The starting design was an antibody Fv modelled against a DNA-binding protein from Pseudomonadota, where it lay across a mostly helical surface. The target sequence may represent just one domain of that protein.

Target: MDIPTYITLSEARNELSSIGVVLSDRQIKRAADKDAQGKRKLPFFVDPLTGTLKIEKGALVAAYRKLQVEAENNLQE

Starting design: VH: EVTLKESGPALVKPTQTLTLTCTFSGFPFNANFLLIGWIRQPPGKALEWLANIAANDEKYYNPSLKNRLTISKDTSKNQVVLTMTNMDPVDTATYYCAKALMGDLDVWGQGTMVTVSS VL: DIQMTQSPSSLSASVGDRVTITCLASEDVSYKLAWYQQKPGKAPKLLIYAIRYLDSGVPSRFSGSGSGTDYTLTISSLQPEDFATYYCQQSRSYPWTFGGGTKVEIK

Predicted starting complex, target first:
């Protein structure tokens, strides 16, 4: 059974910082908010009990990793 | 395309120092979540992590070998160098360098076999 | 040090079988668990990162699960090209450590 760990936007910023990804409060917020197409860059969701943004810890790192791989592939062109 | 290639001697005598060079390409080694690491595998045996170096020059060593290992980089040449002192026949293994992205060894070199023998 | 105990050390199975490989960590590794495939004479290849996410190009028959200390790699329908040795690896803490490997042979 998987037991996921859900963390807040502030905790997500700290988690990314611990692996060398330093973002401002504004930058992490923009990545968590829906864009014009209703999509979020990082897979945050609204916690139905608190109304705050949450993300699963593994999903946070996996999503950022995918963005980095995409960036690396673009440098090859 | 991200690539890594190991180079160094195929044969080393006991007590000598091994120097291995990892030449990498296809990514800028400029973020702290990117690491270049060394992993070895004795013939027919499991993988063993040796050392990592980050873009900011932070270095991490397997404590079972840390008095024997030195890792360094030359970013102008896209190279990472591992030295291992006092080689012994038990150190015979294939040595790999690999790129680590957030803890995942996502691209590996082909490996280089190092035999330690008289 | 976090020790990774992998089982079984080897197995034989038929094409189409469901194969499960387990990895026990001596302490919680959180999401920092990866699986690698290594074919004879080749370097390891990343299959799964962060417990359950497939690396690019990895077939959907591979899946990962687990939490805390207990992790599994599953091949839902074994194919001939899946003959390889599989390793789990934790990156929660240094030293990074691998499991002892599971050699999968096709009958």
């Amino acid at each position: 059974m998987d037991i996921p760990t859900y963390i807040t936007l502030s905790e997500a910023r700290n988690e990314l910082s611990s692996i060398g990804v330093v973002l401002s409060d504004r930058q992490i917020k923009r990545a968590a908010d829906k864009d014009a197409q209703g999509k979020r860059k990082l897979p945050f969701f609204v916690d139905p009990l608190t109304g705050t943004l949450k993300i699963e810890k593994g999903a946070l790192v996996a999503a950022y990793r995918k963005l980095q791989v995409e960036a690396e592939n673009n440098l090859q062109e | 395309e991200v690539t890594l290639k190991e180079s160094g001697p195929a044969l080393v005598k006991p007590t000598q120092t091994l120097t291995l060079t990892c030449t990498f390409s296809g990514f800028p080694f400029n973020a702290n979540f990117l690491l270049i690491g060394w992993i070895r595998q004795p013939p027919g045996k499991a993988l063993e992590w040796l050392a990592n170096i980050a873009a900011n020059d932070e270095k991490y060593y397997n404590p079972s070998l840390k008095n024997r290992l030195t890792i360094s980089k030359d970013t102008s040449k896209n190279q990472v160098v591992l030295t291992m002192t006092n080689m012994d026949p038990v150190d015979t293994a294939t040595y790999y360098c690999a790129k680590a992205l957030m803890g995942d060894l996502d691209v590996w070199g082909q490996g280089t076999m190092v035999t330690v023998s008289s | 040090d976090i020790q990774m105990t992998q089982s079984p050390s080897s197995l034989s199975a038929s094409v189409g079988d469901r194969v499960t490989i387990t990895c026990l960590a001596s302490e919680d590794v959180s999401y920092k668990l990866a699986w690698y495939q290594q074919k004879p004479g080749k370097a390891p290849k990343l299959l799964i990162y962060a417990i359950r996410y497939l690396d690019s190009g990895v077939p959907s028959r591979f899946s990962g699960s687990g939490s805390g200390t207990d992790y599994t790699l599953t091949i839902s329908s074994l194919q001939p090209e899946d003959f390889a040795t599989y390793y789990c690896q934790q990156s929660r803490s240094y030293p990074w450590t691998f499991g002892g490997g599971t050699k999968v042979e096709i009958k």

All structures and binding outcomes described here were computed, and none was measured. Residues are numbered sequentially along each chain, not by an antibody numbering scheme.

At the centre of the site, CDR-H3 placed heavy-chain L101 and M102 against the target helix that carries V61, Y64, R65 and Q68. Heavy-chain D104 and D106 and light-chain D55 formed salt bridges with target R65, while heavy-chain K99 paired with target E72. On one side, heavy-chain F33 rested on target V21 and Q68. On the other, light-chain Y31 met target E15, K57, G58 and V61, and light-chain Y53 lay against target A62. Each round altered the best design so far, called the parent, and was compared with it.

## Round 1: light-chain S30D

The substitution S30D placed an acid in CDR-L1, where the light-chain serine had only grazed target K57. The modelled interface improved, and this variant became the parent. The aspartate lay against K57 and formed a salt bridge with it, and light-chain Y53 gained a hydrogen bond to the backbone of target A59. The new charge pair probably outweighed any repulsion from nearby target E15.

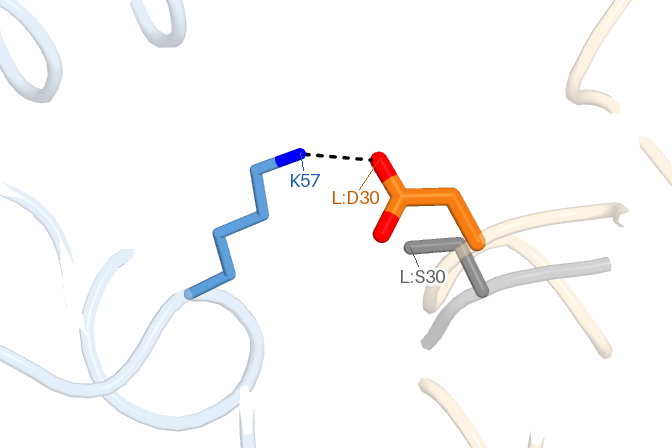
Light-chain S30D beside target K57, with the old side chain in gray, the new one in orange and the target residue in blue. Dashes in these pictures mark polar contacts in a single prediction; the description keeps to bonds found in a majority of the models.

## Round 2: heavy-chain D106L

Heavy-chain D106, which paired with target R65 but also sat near the acidic target E72, was changed to leucine. The variant came out behind in the prediction and was set aside. The leucine could not be placed reliably, but losing the charge that met R65 plausibly cost more than was gained by easing repulsion from E72.

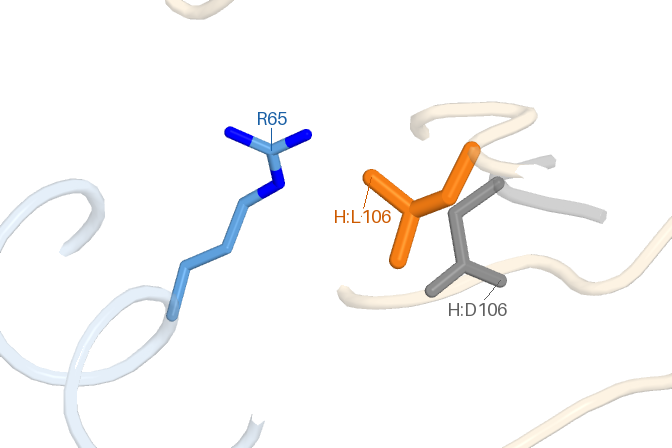
Heavy-chain D106L with target R65.

## Round 3: heavy-chain L101V and light-chain K32E

Heavy-chain L101V shortened a side chain that rested on target R65 and Q68, and light-chain K32E reversed a charge that paired with target E15. Together they were expected to hurt badly, so the parent stayed. Neither new residue had a dependable modelled position. Reduced packing and repulsion from E15 were both reasonable explanations, and this round could not separate them.

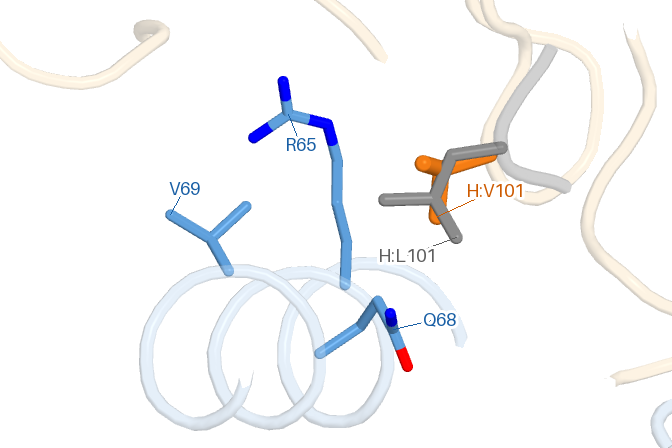
Heavy-chain L101V with target R65, Q68 and V69.

## Round 4: heavy-chain G103L and D104T

Two neighbours in CDR-H3 changed together. Heavy-chain G103 had made no lasting contact with the target, whereas D104 had formed a salt bridge with target R65. With G103L and D104T the design came out ahead in the prediction, and both were carried forward.

The leucine reached target I19, and the threonine had no consistent partner. Elsewhere, the backbone of heavy-chain G26 gained a hydrogen bond to target Q76, while light-chain Y31 and S67 lost contact with target G58 and I3, respectively. Added hydrophobic contact may have paid for the lost salt bridge, especially as R65 had other acidic partners, but neither substitution was tested alone.

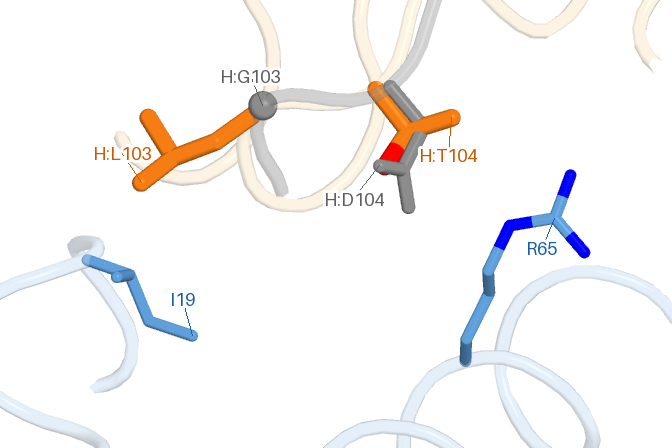
Heavy-chain G103L and D104T with target I19 and R65.

## Round 5: heavy-chain L101W and light-chain K32N

Heavy-chain L101W put a large aromatic group where leucine had met target R65 and Q68. Alongside it, light-chain K32N removed a lysine that in this parent only brushed target E15. The modelled interface deteriorated sharply, and neither was kept.

The tryptophan spread across target V61, Y64, R65 and Q68, and the asparagine made no stable contact. In CDR-H1, heavy-chain G26, F27 and F33 lost their respective contacts with target Q76, E72 and Q68. The bulky ring may have displaced that loop, although the missing positive charge could also have mattered.

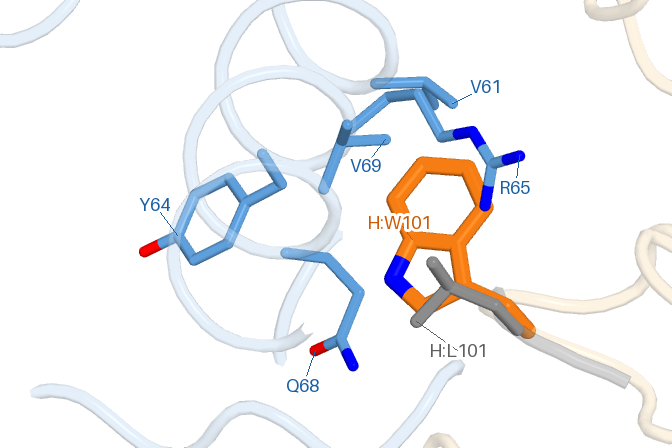
Heavy-chain L101W with target V61, Y64, R65, Q68 and V69.

## Round 6: heavy-chain G26S and light-chain D30H

This round combined heavy-chain G26S, at the glycine whose backbone bonded to target Q76, with light-chain D30H, at the aspartate paired with target K57. The variant fell far behind in the prediction and was dropped. Serine touched Q76 without the hydrogen bond, and histidine scarcely reached K57. Heavy-chain F27 also left target E72, and light-chain Y53 lost a hydrogen bond to target E56. A penalty for removing the acid would agree with round 1, though replacing a flexible glycine may have added to it.

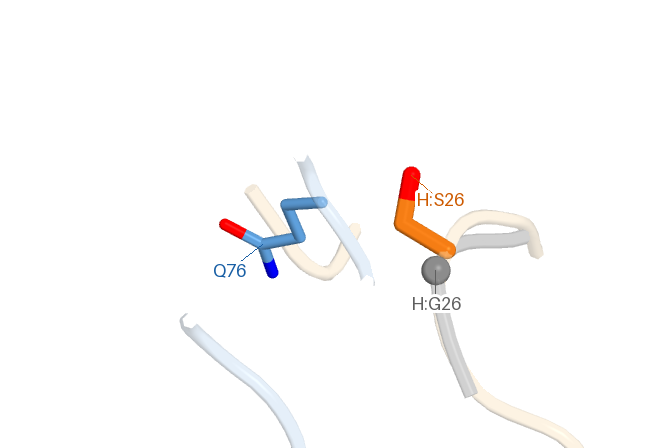
Heavy-chain G26S with target Q76.

## Round 7: light-chain Y31F and R52K

Light-chain Y31 hydrogen-bonded to target E15 and lay against E15, K57 and V61, while light-chain R52 formed a salt bridge with target E56. The conservative substitutions Y31F and R52K were expected to hurt, and the parent was retained. Phenylalanine preserved the ring contacts but had no hydroxyl for E15. Lysine lost E56 and only skimmed target D2. Either missing polar interaction could have accounted for the result, which suggested that keeping ring shape and charge was not enough.

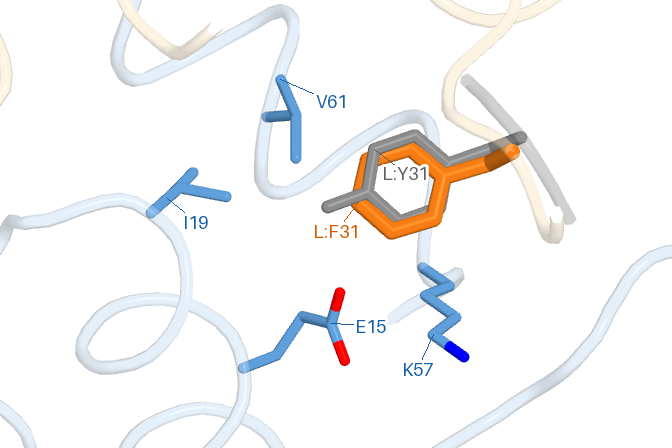
Light-chain Y31F with target E15, I19, K57 and V61.

## Round 8: heavy-chain L34D and L101T

Two heavy-chain leucines became polar through L34D and L101T. The first had been in marginal contact with target E72, and the second had rested on target R65 and Q68. The modelled interface deteriorated, so both leucines stayed. The aspartate brought a negative charge close to E72, and the threonine made only glancing contact with target R65, V69 and E72. Heavy-chain F27 and P28 also came away from target E72 and L75. Repulsion, poorer packing or both were the likely cause.

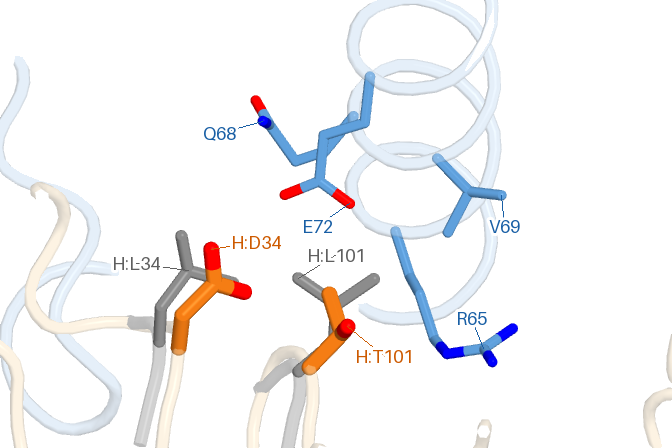
Heavy-chain L101T and L34D with target R65, Q68, V69 and E72.

## Round 9: heavy-chain M102E

Heavy-chain M102 nestled among target I19, V61, Y64 and R65, and M102E replaced it with an acid of similar length. This single substitution was expected to hurt severely and was not kept. The glutamate hydrogen-bonded to the backbone of R65 but no longer touched V61, and light-chain D55 lost its salt bridge with R65. Placing a charge in a largely hydrophobic patch strips water from it, a cost that the new hydrogen bond probably could not repay.

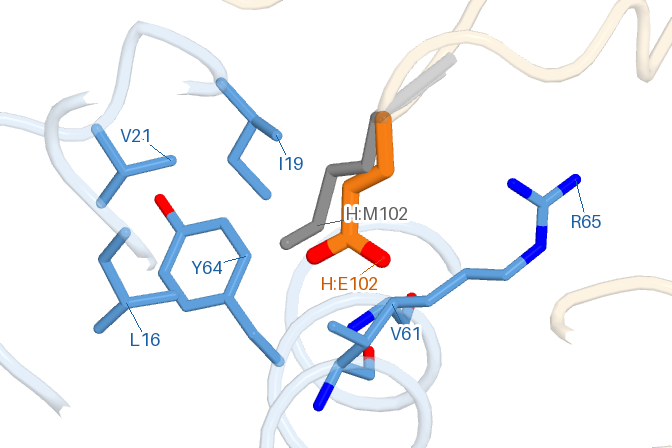
Heavy-chain M102E with target L16, I19, V21, V61, Y64 and R65.

## Round 10: heavy-chain G26M and light-chain Y53L

Heavy-chain G26M altered the glycine bonded to target Q76. Light-chain Y53L replaced a tyrosine that covered target G58 and A62 and hydrogen-bonded to E56 and the backbone of A59. In the prediction the pair came out far behind, leaving the parent in place. Methionine touched Q76 without the backbone bond, and leucine retained only the contact with A62. Losing the tyrosine's ring and hydroxyl was a plausible cause, but the glycine substitution could have contributed.

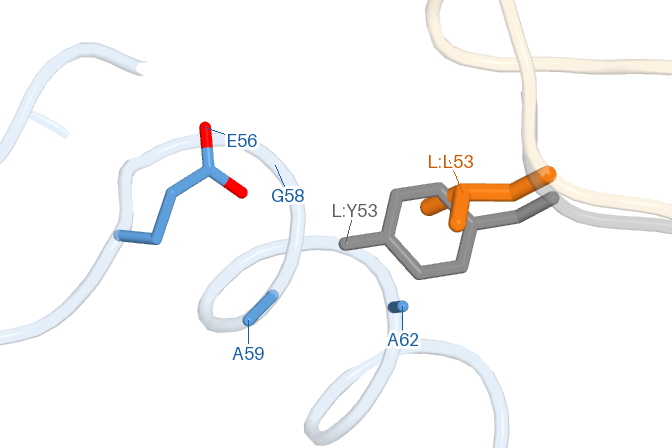
Light-chain Y53L with target E56, G58, A59 and A62.

## Round 11: light-chain Y31R

Light-chain Y31R introduced a positive charge where the tyrosine had bonded to target E15 and leaned on K57 and V61. The modelled interface deteriorated greatly, and the tyrosine was retained. The arginine paired with target D2 and still touched K57, but left E15 and V61. Heavy-chain M102 lost V61 too, and heavy-chain G26 lost its bond to target Q76. A salt bridge at the edge of the site apparently could not replace a well-seated ring.

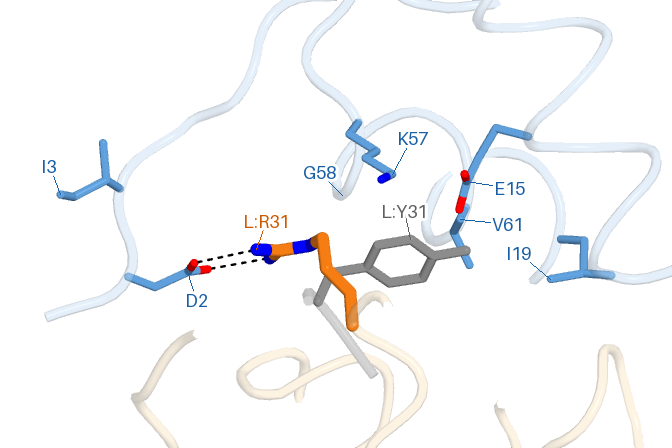
Light-chain Y31R with target D2, I3, E15, I19, K57, G58 and V61.

## Round 12: heavy-chain D106E and light-chain Y49I

Heavy-chain D106E lengthened the acid that paired with target R65 near E72. Light-chain Y49I replaced a framework tyrosine lying against target A62 and R65. The combination was expected to help, and it became the parent.

Glutamate kept the salt bridge and remained close to E72, while isoleucine only lightly touched target V61, A62 and R65. Light-chain Y31 and A50 gained contact with target G58, and light-chain S67 with target I3. The smaller framework residue may have let the light chain settle closer, or the longer acid may have reached R65 more comfortably. Their contributions were not separated.

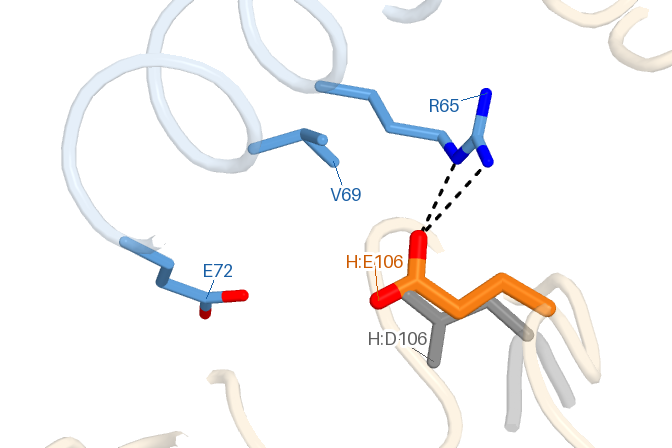
Heavy-chain D106E with target R65, V69 and E72.

## Round 13: heavy-chain F33Y and M102L

Heavy-chain F33Y added a hydroxyl to the ring resting on target G20, V21 and Q68. In the same chain, M102L put a branched side chain among target I19, V61, Y64 and R65. The prediction placed this variant behind the parent, and it went no further. Both new residues kept the old partners, and the tyrosine added a hydrogen bond to Q68, so the contacts did not explain the outcome.

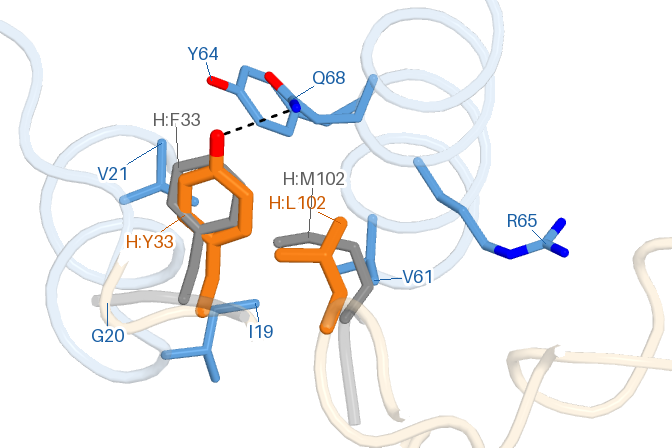
Heavy-chain M102L and F33Y with target I19, G20, V21, V61, Y64, R65 and Q68.

## Round 14: light-chain Y53L

Light-chain Y53L was now made alone, in a parent whose tyrosine bonded to target E56 and covered G58, A59 and A62. A large deterioration of the modelled interface followed, and the substitution was discarded. Leucine lost the hydrogen bond and hardly reached those small residues, although light-chain I49 gained contact with A62. Glycine and alanine leave a shallow helix surface, which probably suited a flat ring. The result also suggested that Y53L could explain much of round 10.

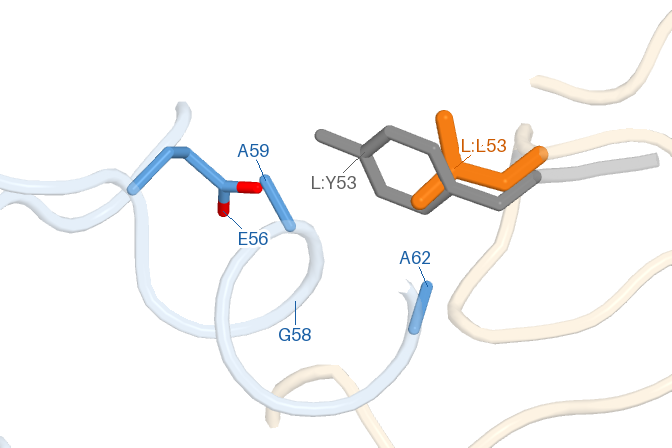
Light-chain Y53L with target E56, G58, A59 and A62.

## Round 15: heavy-chain N32D

Heavy-chain N32D turned an amide into an acid at a position that just brushed target G20. The modelled interface was essentially unchanged, and the parent stayed. Aspartate made the same faint contact, so the charge presumably had little to attract or repel there.

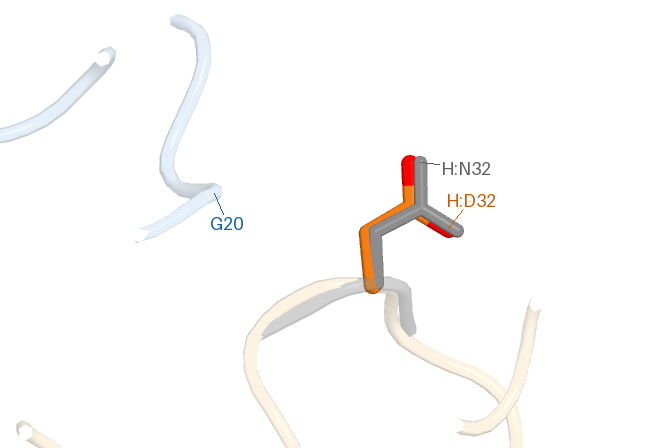
Heavy-chain N32D with target G20.

## Round 16: heavy-chain M102L

Heavy-chain M102L was tested by itself, again replacing the methionine that met target I19, V61, Y64 and R65. It came out behind in the prediction and was not adopted. Leucine touched the same residues, and light-chain I49 gained contact with target A62, so no lost partner accounted for the result. Flexible, unbranched methionine may simply have fitted the patch better, which could also explain round 13 without any harm from heavy-chain F33Y.

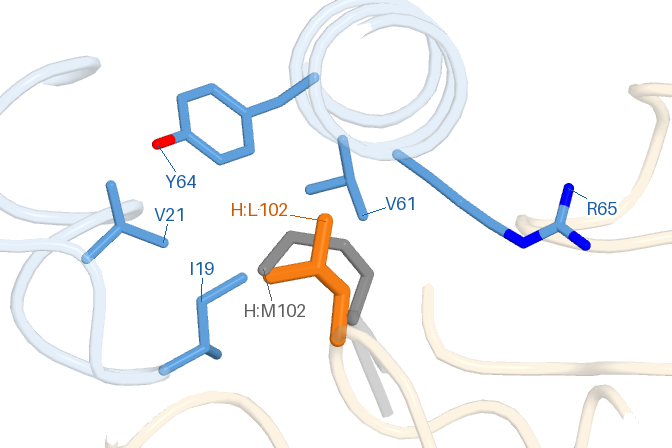
Heavy-chain M102L with target I19, V21, V61, Y64 and R65.

## The best design and what the target favored

The best design was the parent established in round 12, which came out far ahead of the start in the prediction and had a confidently modelled interface. It carried heavy-chain G103L, D104T and D106E, with light-chain S30D and Y49I.

Final design: VH: EVTLKESGPALVKPTQTLTLTCTFSGFPFNANFLLIGWIRQPPGKALEWLANIAANDEKYYNPSLKNRLTISKDTSKNQVVLTMTNMDPVDTATYYCAKALMLTLEVWGQGTMVTVSS VL: DIQMTQSPSSLSASVGDRVTITCLASEDVDYKLAWYQQKPGKAPKLLIIAIRYLDSGVPSRFSGSGSGTDYTLTISSLQPEDFATYYCQQSRSYPWTFGGGTKVEIK

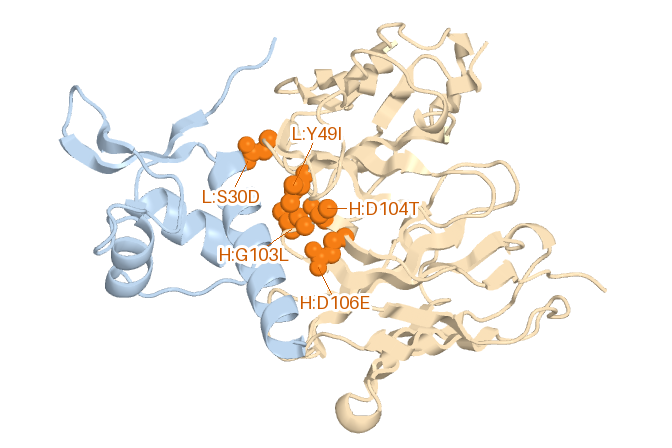
The whole final complex, with the target in pale blue, the binder in pale orange and the side chains that differ from the start as orange spheres.

The predictions favored a hydrophobic CDR-H3 centre, with heavy-chain L101, M102 and L103 together covering target I19, V61, Y64, R65 and Q68, and the ring of heavy-chain F33 alongside. Methionine was preferred at heavy-chain 102 over leucine, and strongly over glutamate. Every replacement of heavy-chain L101 fell behind, although each came with a second substitution. On the light chain, the predictions favored tyrosines at 31 and 53, whose rings lay on the helix while their hydroxyls could bond to target E15 and E56.

Around that centre, the favored design matched the target's charges. Heavy-chain E106 and light-chain D55 met target R65, and light-chain D30 met target K57. Basic residues at heavy-chain 99 and light-chain 32 and 52 faced target E72, E15 and E56, respectively. The acid at heavy-chain 104 was dispensable, at least alongside L103, and heavy-chain 32 tolerated either amide or acid. The predictions argued against putting an acid into the hydrophobic centre, removing the one at heavy-chain 106, or giving up the tyrosine at light-chain 31 or 53.